Biochemist: The target is a methylated-DNA-[protein]-cysteine S-methyltransferase DNA binding domain-containing protein from leotiomyceta.

Target sequence: MPRSDEAEWWFNAVYAAVQEIPRGKVTSYGHIARLLGQPQRPRQVGVCLKHLPSNEPGTSHYYHSDNVPWQRVLNAKGMISHRGPGSAARQAAALRREGVRVDTDAMGEMYVDLARYGWFPDRLPSEEGLTEEDSEDEDGEGEGESESESERVGG

Starting minibinder: QEEEEEDEEDEEEEFEQYRKFSKRLYRILEKRIKNFIKSADEEGQKKAKKLMKKVKKQYRKAESLKSIREMFKNYKKLIKLMLEFQKIEKENQ

Structure prediction before any mutation:
Amino acid sequence: MPRSDEAEWWFNAVYAAVQEIPRGKVTSYGHIARLLGQPQRPRQVGVCLKHLPSNEPGTSHYYHSDNVPWQRVLNAKGMISHRGPGSAARQAAALRREGVRVDTDAMGEMYVDLARYGWFPDRLPSEEGLTEEDSEDEDGEGEGESESESERVGG
Amino acid sequence: QEEEEEDEEDEEEEFEQYRKFSKRLYRILEKRIKNFIKSADEEGQKKAKKLMKKVKKQYRKAESLKSIREMFKNYKKLIKLMLEFQKIEKENQ
């Protein structure tokens, strides 16, 4: 079963990253893949979002369409993908509800101005504290404790 | 393709990527719990602080894991902690 566990991990990593996109901003499938260290897998980001479950009564999913802002992920040109009947219109409506302008060209393609609404950080916000907060907690809740602190005199 | 080939260095790199993903999810959960405590009522704060201790304990275990299989087991426990927090959030609303 290793493949199913790995796929589940990837799905959840994508959903968690998408949750970090600020309200009113958008990013690309490729950028999410880059943020996750897998720049070669933008299509798989799209697959994850396509399979995001609905928040239906009687189901219990930690990640679902009500708490993962799937609408904030577009292609690299800022265009909304067509994933089935009505999908692009639903995504556009969701973006508009959070204040993102979605324009339609003469061919009916929906797009967002990435210069205005794009979000392309080098690292996920949740990663910015990892290297500095890897140290122990100040709570001192050391249960494993062999933490004979190497006191840093000085200072 | 060639990335499926048996390169042990690629497996170690993949393991570290999975560890990094898991660690990030723990940190996200910790931050959400911290933020929740700032605005929750007394009962929510008590439950969330208890959950935070569990989360930090599992995070420390995740830092010392040595195999992908162990990481998947730890990850499933992380999911349960995330669901427990979601329940606490809903009860506080």

All structures and binding outcomes here are computed rather than measured.

The first step is R60Y, in binder helix 2, where Arg60 has no steady contact with the target. Does the variant bind more tightly or more loosely?

Structural biologist: More loosely, by prediction, so the starting design stays. The variant cannot be placed reliably, and the contacts don't explain the loss.

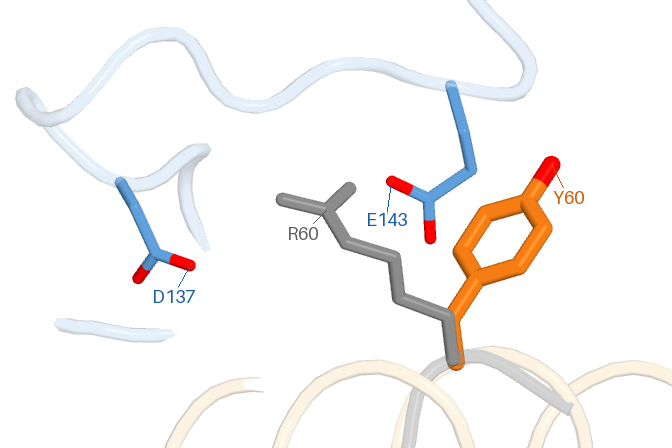
R60Y overlaid on the earlier pose near target Asp137 and Glu143, with the old side chain gray, the new one orange and target residues blue. In every panel, a dashed line is a polar contact in that particular model; some don't hold up in repeat predictions, and the text doesn't count them.

Biochemist: In binder helix 1, Arg24 rests against target Leu124 and forms a salt bridge with Glu127, while Lys31 has no steady partner. What is your verdict on R24I with K31R?

Structural biologist: Neutral; predicted binding is flat, and neither is kept. The pose is uncertain, but Arg24 may be replaceable here, unless K31R compensates.

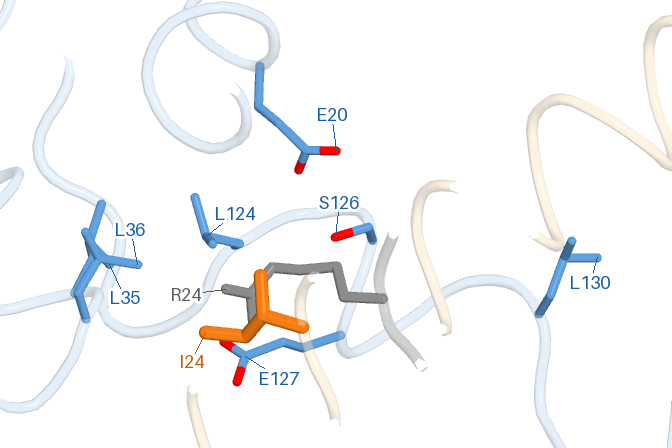
R24I near target Glu20, Leu124 and Glu127.

Biochemist: Binder Lys20, in helix 1, also pairs with target Glu127. Would K20R hold the target more firmly?

Structural biologist: Yes, more firmly in the prediction, and K20R is carried forward. The binder shifts, and its Ser22 leaves target Trp9. Arg20 keeps the salt bridge and also lies against Glu127, probably because its broad guanidinium group offers more surface.

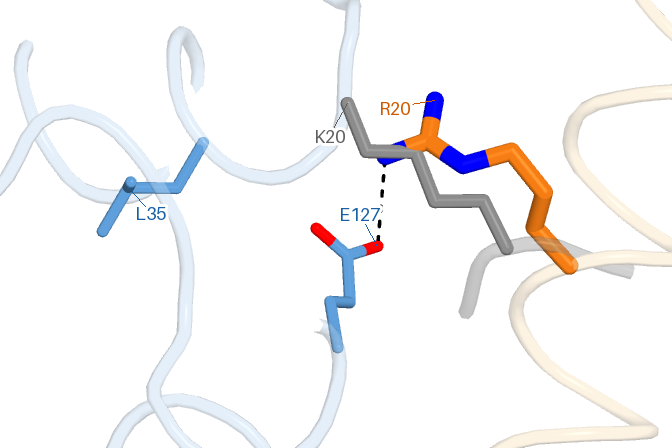
K20R beside target Leu35 and Glu127.

Biochemist: Binder Leu25, in helix 1, grazes target Ala16 and Tyr63. Is L25M tighter or looser than the best design so far?

Structural biologist: Neither; it is predicted to bind about as well, so leucine stays. Methionine settles against Ala16, but that small contact apparently adds little.

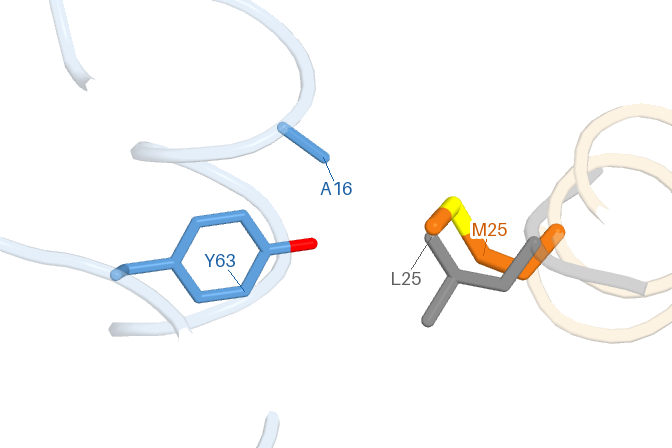
L25M beside target Ala16 and Tyr63.

Biochemist: How do you judge R20H with Q93D? Binder Arg20 pairs with target Glu127, and the binder's terminal Gln93 has no stable contact.

Structural biologist: Strongly unfavourable; predicted binding drops sharply. No reliable pose emerges. Histidine, shorter and mostly uncharged, could lose the salt bridge, though Q93D may contribute too.

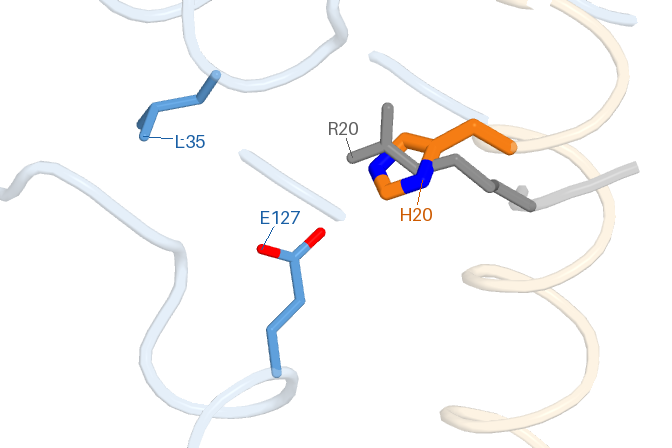
R20H beside target Leu35 and Glu127.

Biochemist: Would R20I alone, replacing that same partner of target Glu127, give a firmer hold?

Structural biologist: No, a far weaker predicted hold. The geometry is unresolved, but this single mutation suggests that position 20 needs reach and positive charge, both of which isoleucine lacks.

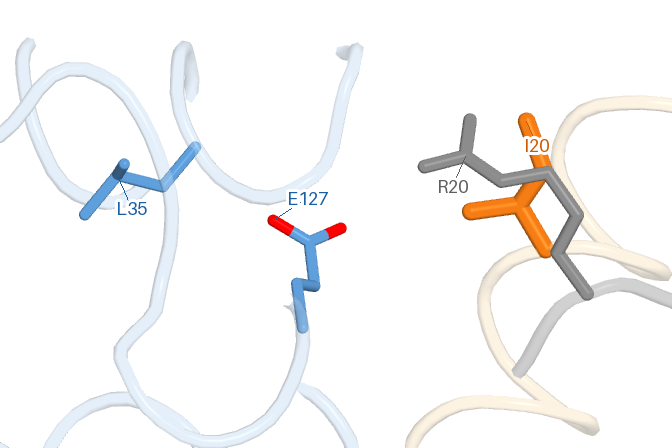
R20I beside target Leu35 and Glu127.

Biochemist: Binder Arg32, in helix 1, hydrogen-bonds to target Tyr62, and Gln86, in binder helix 3, brushes the same loop. Does R32N with Q86L tighten or loosen binding?

Structural biologist: It is predicted to loosen it greatly. There is no dependable pose, but shortening one side chain and making the other nonpolar could cost polar contacts with that loop.

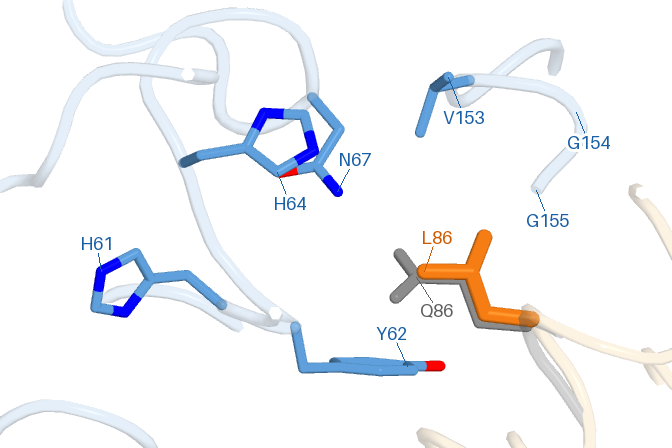
Q86L overlaid on the earlier pose near target His61, Tyr62, His64 and Asn67.

Biochemist: Binder Phe21, in helix 1, sits against target Trp9, Asn12 and Ala13; binder Met82, in helix 3, meets target Tyr62 and Tyr63. Your verdict on F21D with M82L?

Structural biologist: Very unfavourable; computed binding falls steeply, with no trustworthy pose. Burying a charge in place of an aromatic ring is probably costly, although the effect of M82L cannot be separated.

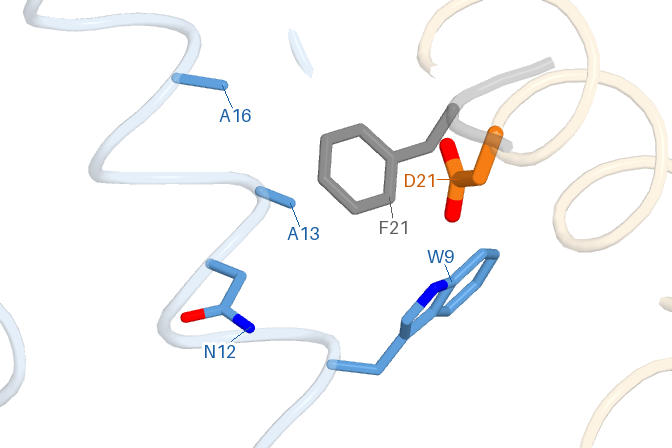
F21D overlaid on the earlier pose near target Trp9, Asn12, Ala13 and Ala16.

Biochemist: Binder Arg20 pairs with target Glu127, while binder Arg24 now pairs with target Glu20 and touches Leu124, Ser126 and Glu127. Would R20Y with R24A grip more firmly?

Structural biologist: No, far less firmly, the prediction says. The placement is uncertain, but neither replacement can form a salt bridge, which plausibly matters beside these glutamates.

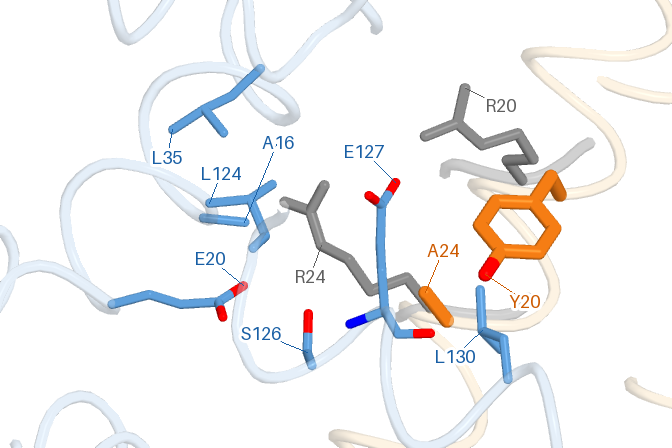
R20Y and R24A overlaid on the earlier pose near target Glu20, Leu124 and Glu127.

Biochemist: Binder Leu83, in helix 3, leans on target Tyr62. Is L83F tighter or looser?

Structural biologist: Looser, as modelled, so the best design so far still carries only K20R. The larger ring may fit poorly, though no reliable pose confirms that.

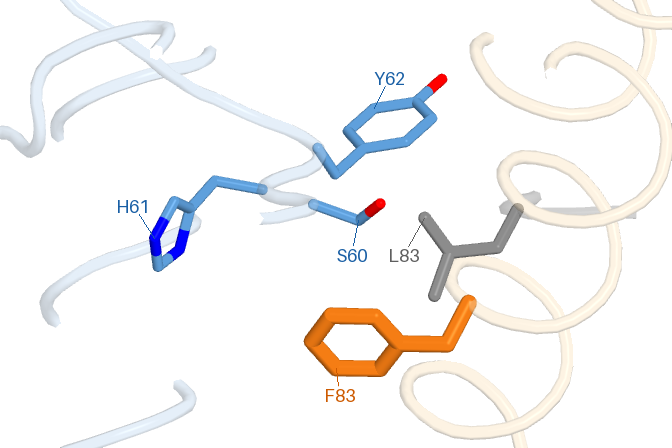
L83F beside target Ser60, His61 and Tyr62.

Biochemist: How do you rate F21W, changing the binder ring that contacts target Trp9, Asn12 and Ala13?

Structural biologist: Highly favourable; predicted binding rises greatly, and F21W is kept. Trp21 contacts target Trp9, Trp10, Ala13, Leu36 and Gln38, and hydrogen-bonds to the Leu36 backbone. The indole probably fills this site better while supplying a donor that phenylalanine lacks. The pose shifts too, bringing binder Arg24 against target Ala16 and Ala17.

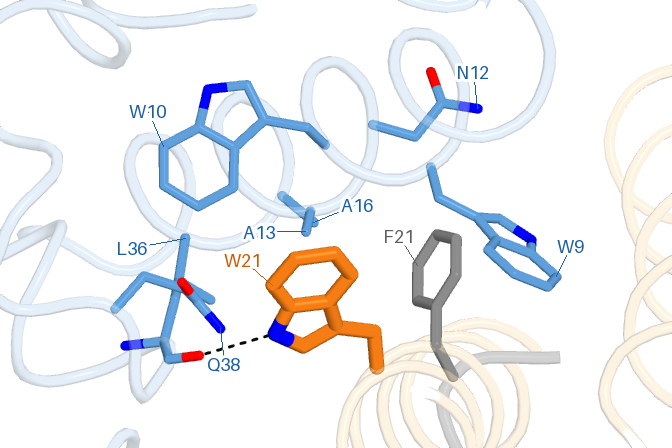
F21W among target Trp9, Trp10, Ala13, Leu36 and Gln38.

Biochemist: Binder Lys61, in helix 2, has no steady contact; Phe72, in helix 3, lies against target Asp5 and Trp9. Would K61E with F72N hold more firmly?

Structural biologist: Yes, by prediction, and both are kept. In a shifted pose, Asn72 hydrogen-bonds to Asp5 and Trp9, and binder Ser22 regains Trp9. A small polar group may suit this spot, though Glu61, which has no steady partner, could help indirectly.

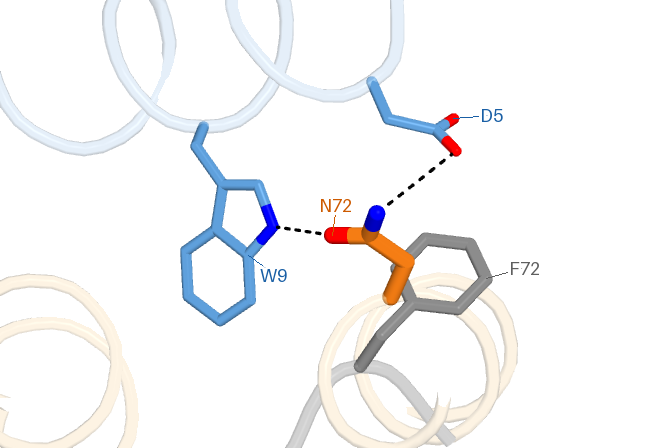
F72N beside target Asp5 and Trp9.

Biochemist: In binder helix 1, Ile28 touches target Ser126, while Lys31 lacks a regular partner. Is I28S with K31R tighter or looser?

Structural biologist: Much looser in the prediction. Both new residues only skim the target, and the binder shifts, its Trp21 no longer resting on target Leu36. Losing isoleucine's bulk is my suspect, since K31R appeared earlier in a neutral pair, but neither is isolated.

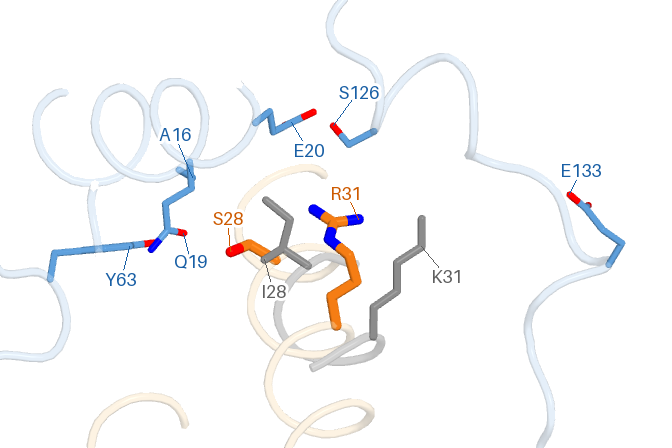
I28S and K31R near target Ala16, Glu20, Tyr63 and Ser126.

Biochemist: On that helix, binder Tyr18 contacts target Trp9, and binder Leu25 grazes target Asn12, Ala16 and Tyr63. What verdict for Y18K with L25I?

Structural biologist: Favourable; predicted binding goes up, and both are carried forward. Lys18 still lies against Trp9 and adds a salt bridge to target Glu6, while Ile25 remains peripheral. The new charge pair is a plausible reason, though L25I may contribute.

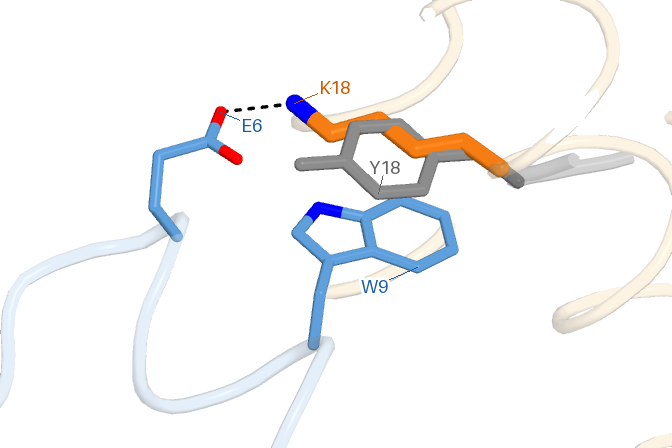
Y18K beside target Glu6 and Trp9.

Biochemist: Binder Arg27, in helix 1, rests on target Leu130. Would R27M strengthen the hold?

Structural biologist: No, the modelled hold is about as firm as before, so arginine stays. Methionine also meets Leu130, suggesting that this contact needs no charge.

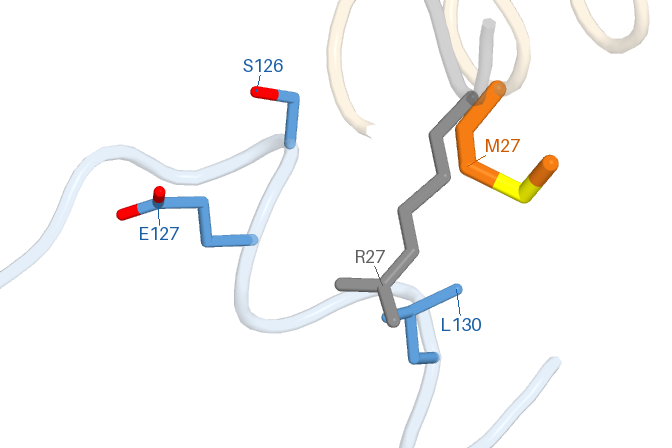
R27M near target Ser126, Glu127 and Leu130.

Biochemist: Binder Gln86 now touches target Tyr62 and hydrogen-bonds to the His61 backbone. Does Q86H bind more tightly or more loosely?

Structural biologist: Neither; predicted binding is similar, and glutamine stays. Histidine preserves both interactions, which may explain the tie, and adds contact with target Ser60 without evident benefit.

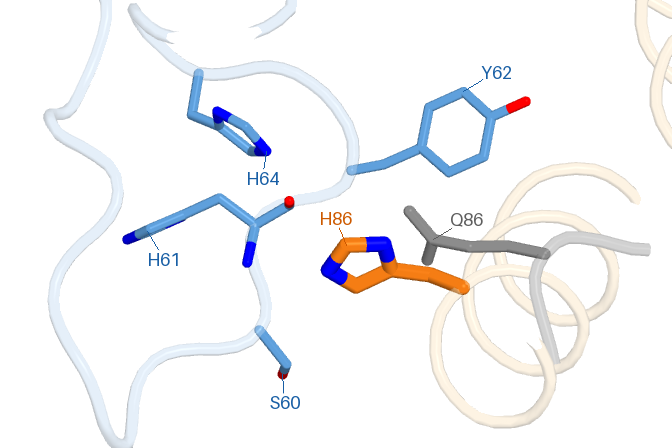
Q86H beside target Ser60, His61 and Tyr62.

Biochemist: In binder helix 1, Ser22 touches target Trp9, and Arg32 hydrogen-bonds to target Tyr62. Your verdict on S22N with R32N?

Structural biologist: Strongly unfavourable; predicted binding falls sharply. Asn22 retains the Trp9 contact, but Asn32 hardly reaches Tyr62, and binder Gln86 loses its bond to target His61. Both pairs containing R32N fare badly, which implicates it without isolating it.

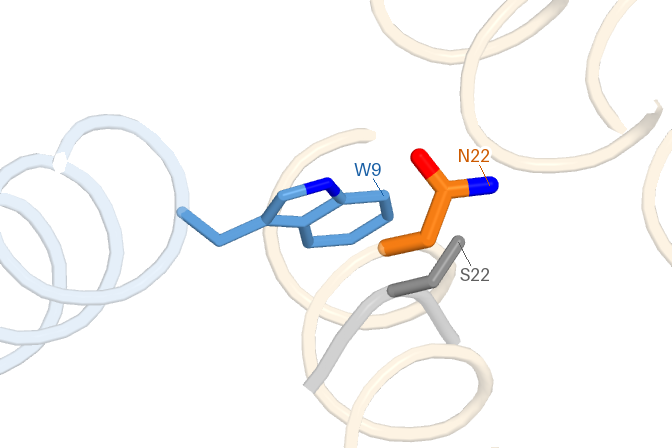
S22N beside target Trp9.

Biochemist: Which design is best overall?

Structural biologist: The one carrying Y18K, K20R, F21W, L25I, K61E and F72N. It is predicted to bind far better than the start, with a confidently modelled interface.

Final sequence: QEEEEEDEEDEEEEFEQKRRWSKRIYRILEKRIKNFIKSADEEGQKKAKKLMKKVKKQYREAESLKSIREMNKNYKKLIKLMLEFQKIEKENQ

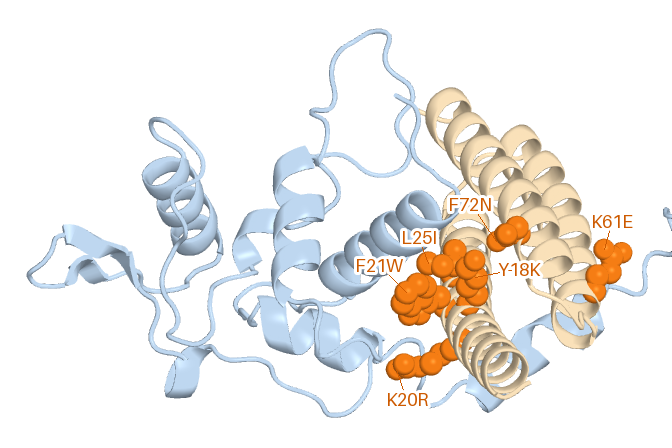
The final complex, with the target pale blue, the binder pale orange and side chains that differ from the start as orange spheres.

Biochemist: What does this target want from a binder?

Structural biologist: The predictions favor an interface built on binder helices 1 and 3, centred on tryptophan at 21, which lodges among target Trp9, Trp10 and Leu36. They favor long, positive side chains facing the target's acids: arginine at 20 for Glu127 and probably lysine at 18 for Glu6. Arginine at 24 pairs with target Glu20, though its necessity is less clear.

Paired mutations suggest a small hydrogen-bonding residue at binder position 72, hydrophobic bulk at 28 and a long donor at 32 to reach target Tyr62. Glutamine or histidine serves at 86, and positions 25 and 27 tolerate methionine. The predictions disfavor isoleucine at 20, phenylalanine at 83 and tyrosine at 60, and probably also other uncharged residues at 20, aspartate at 21 and short side chains at 28 or 32.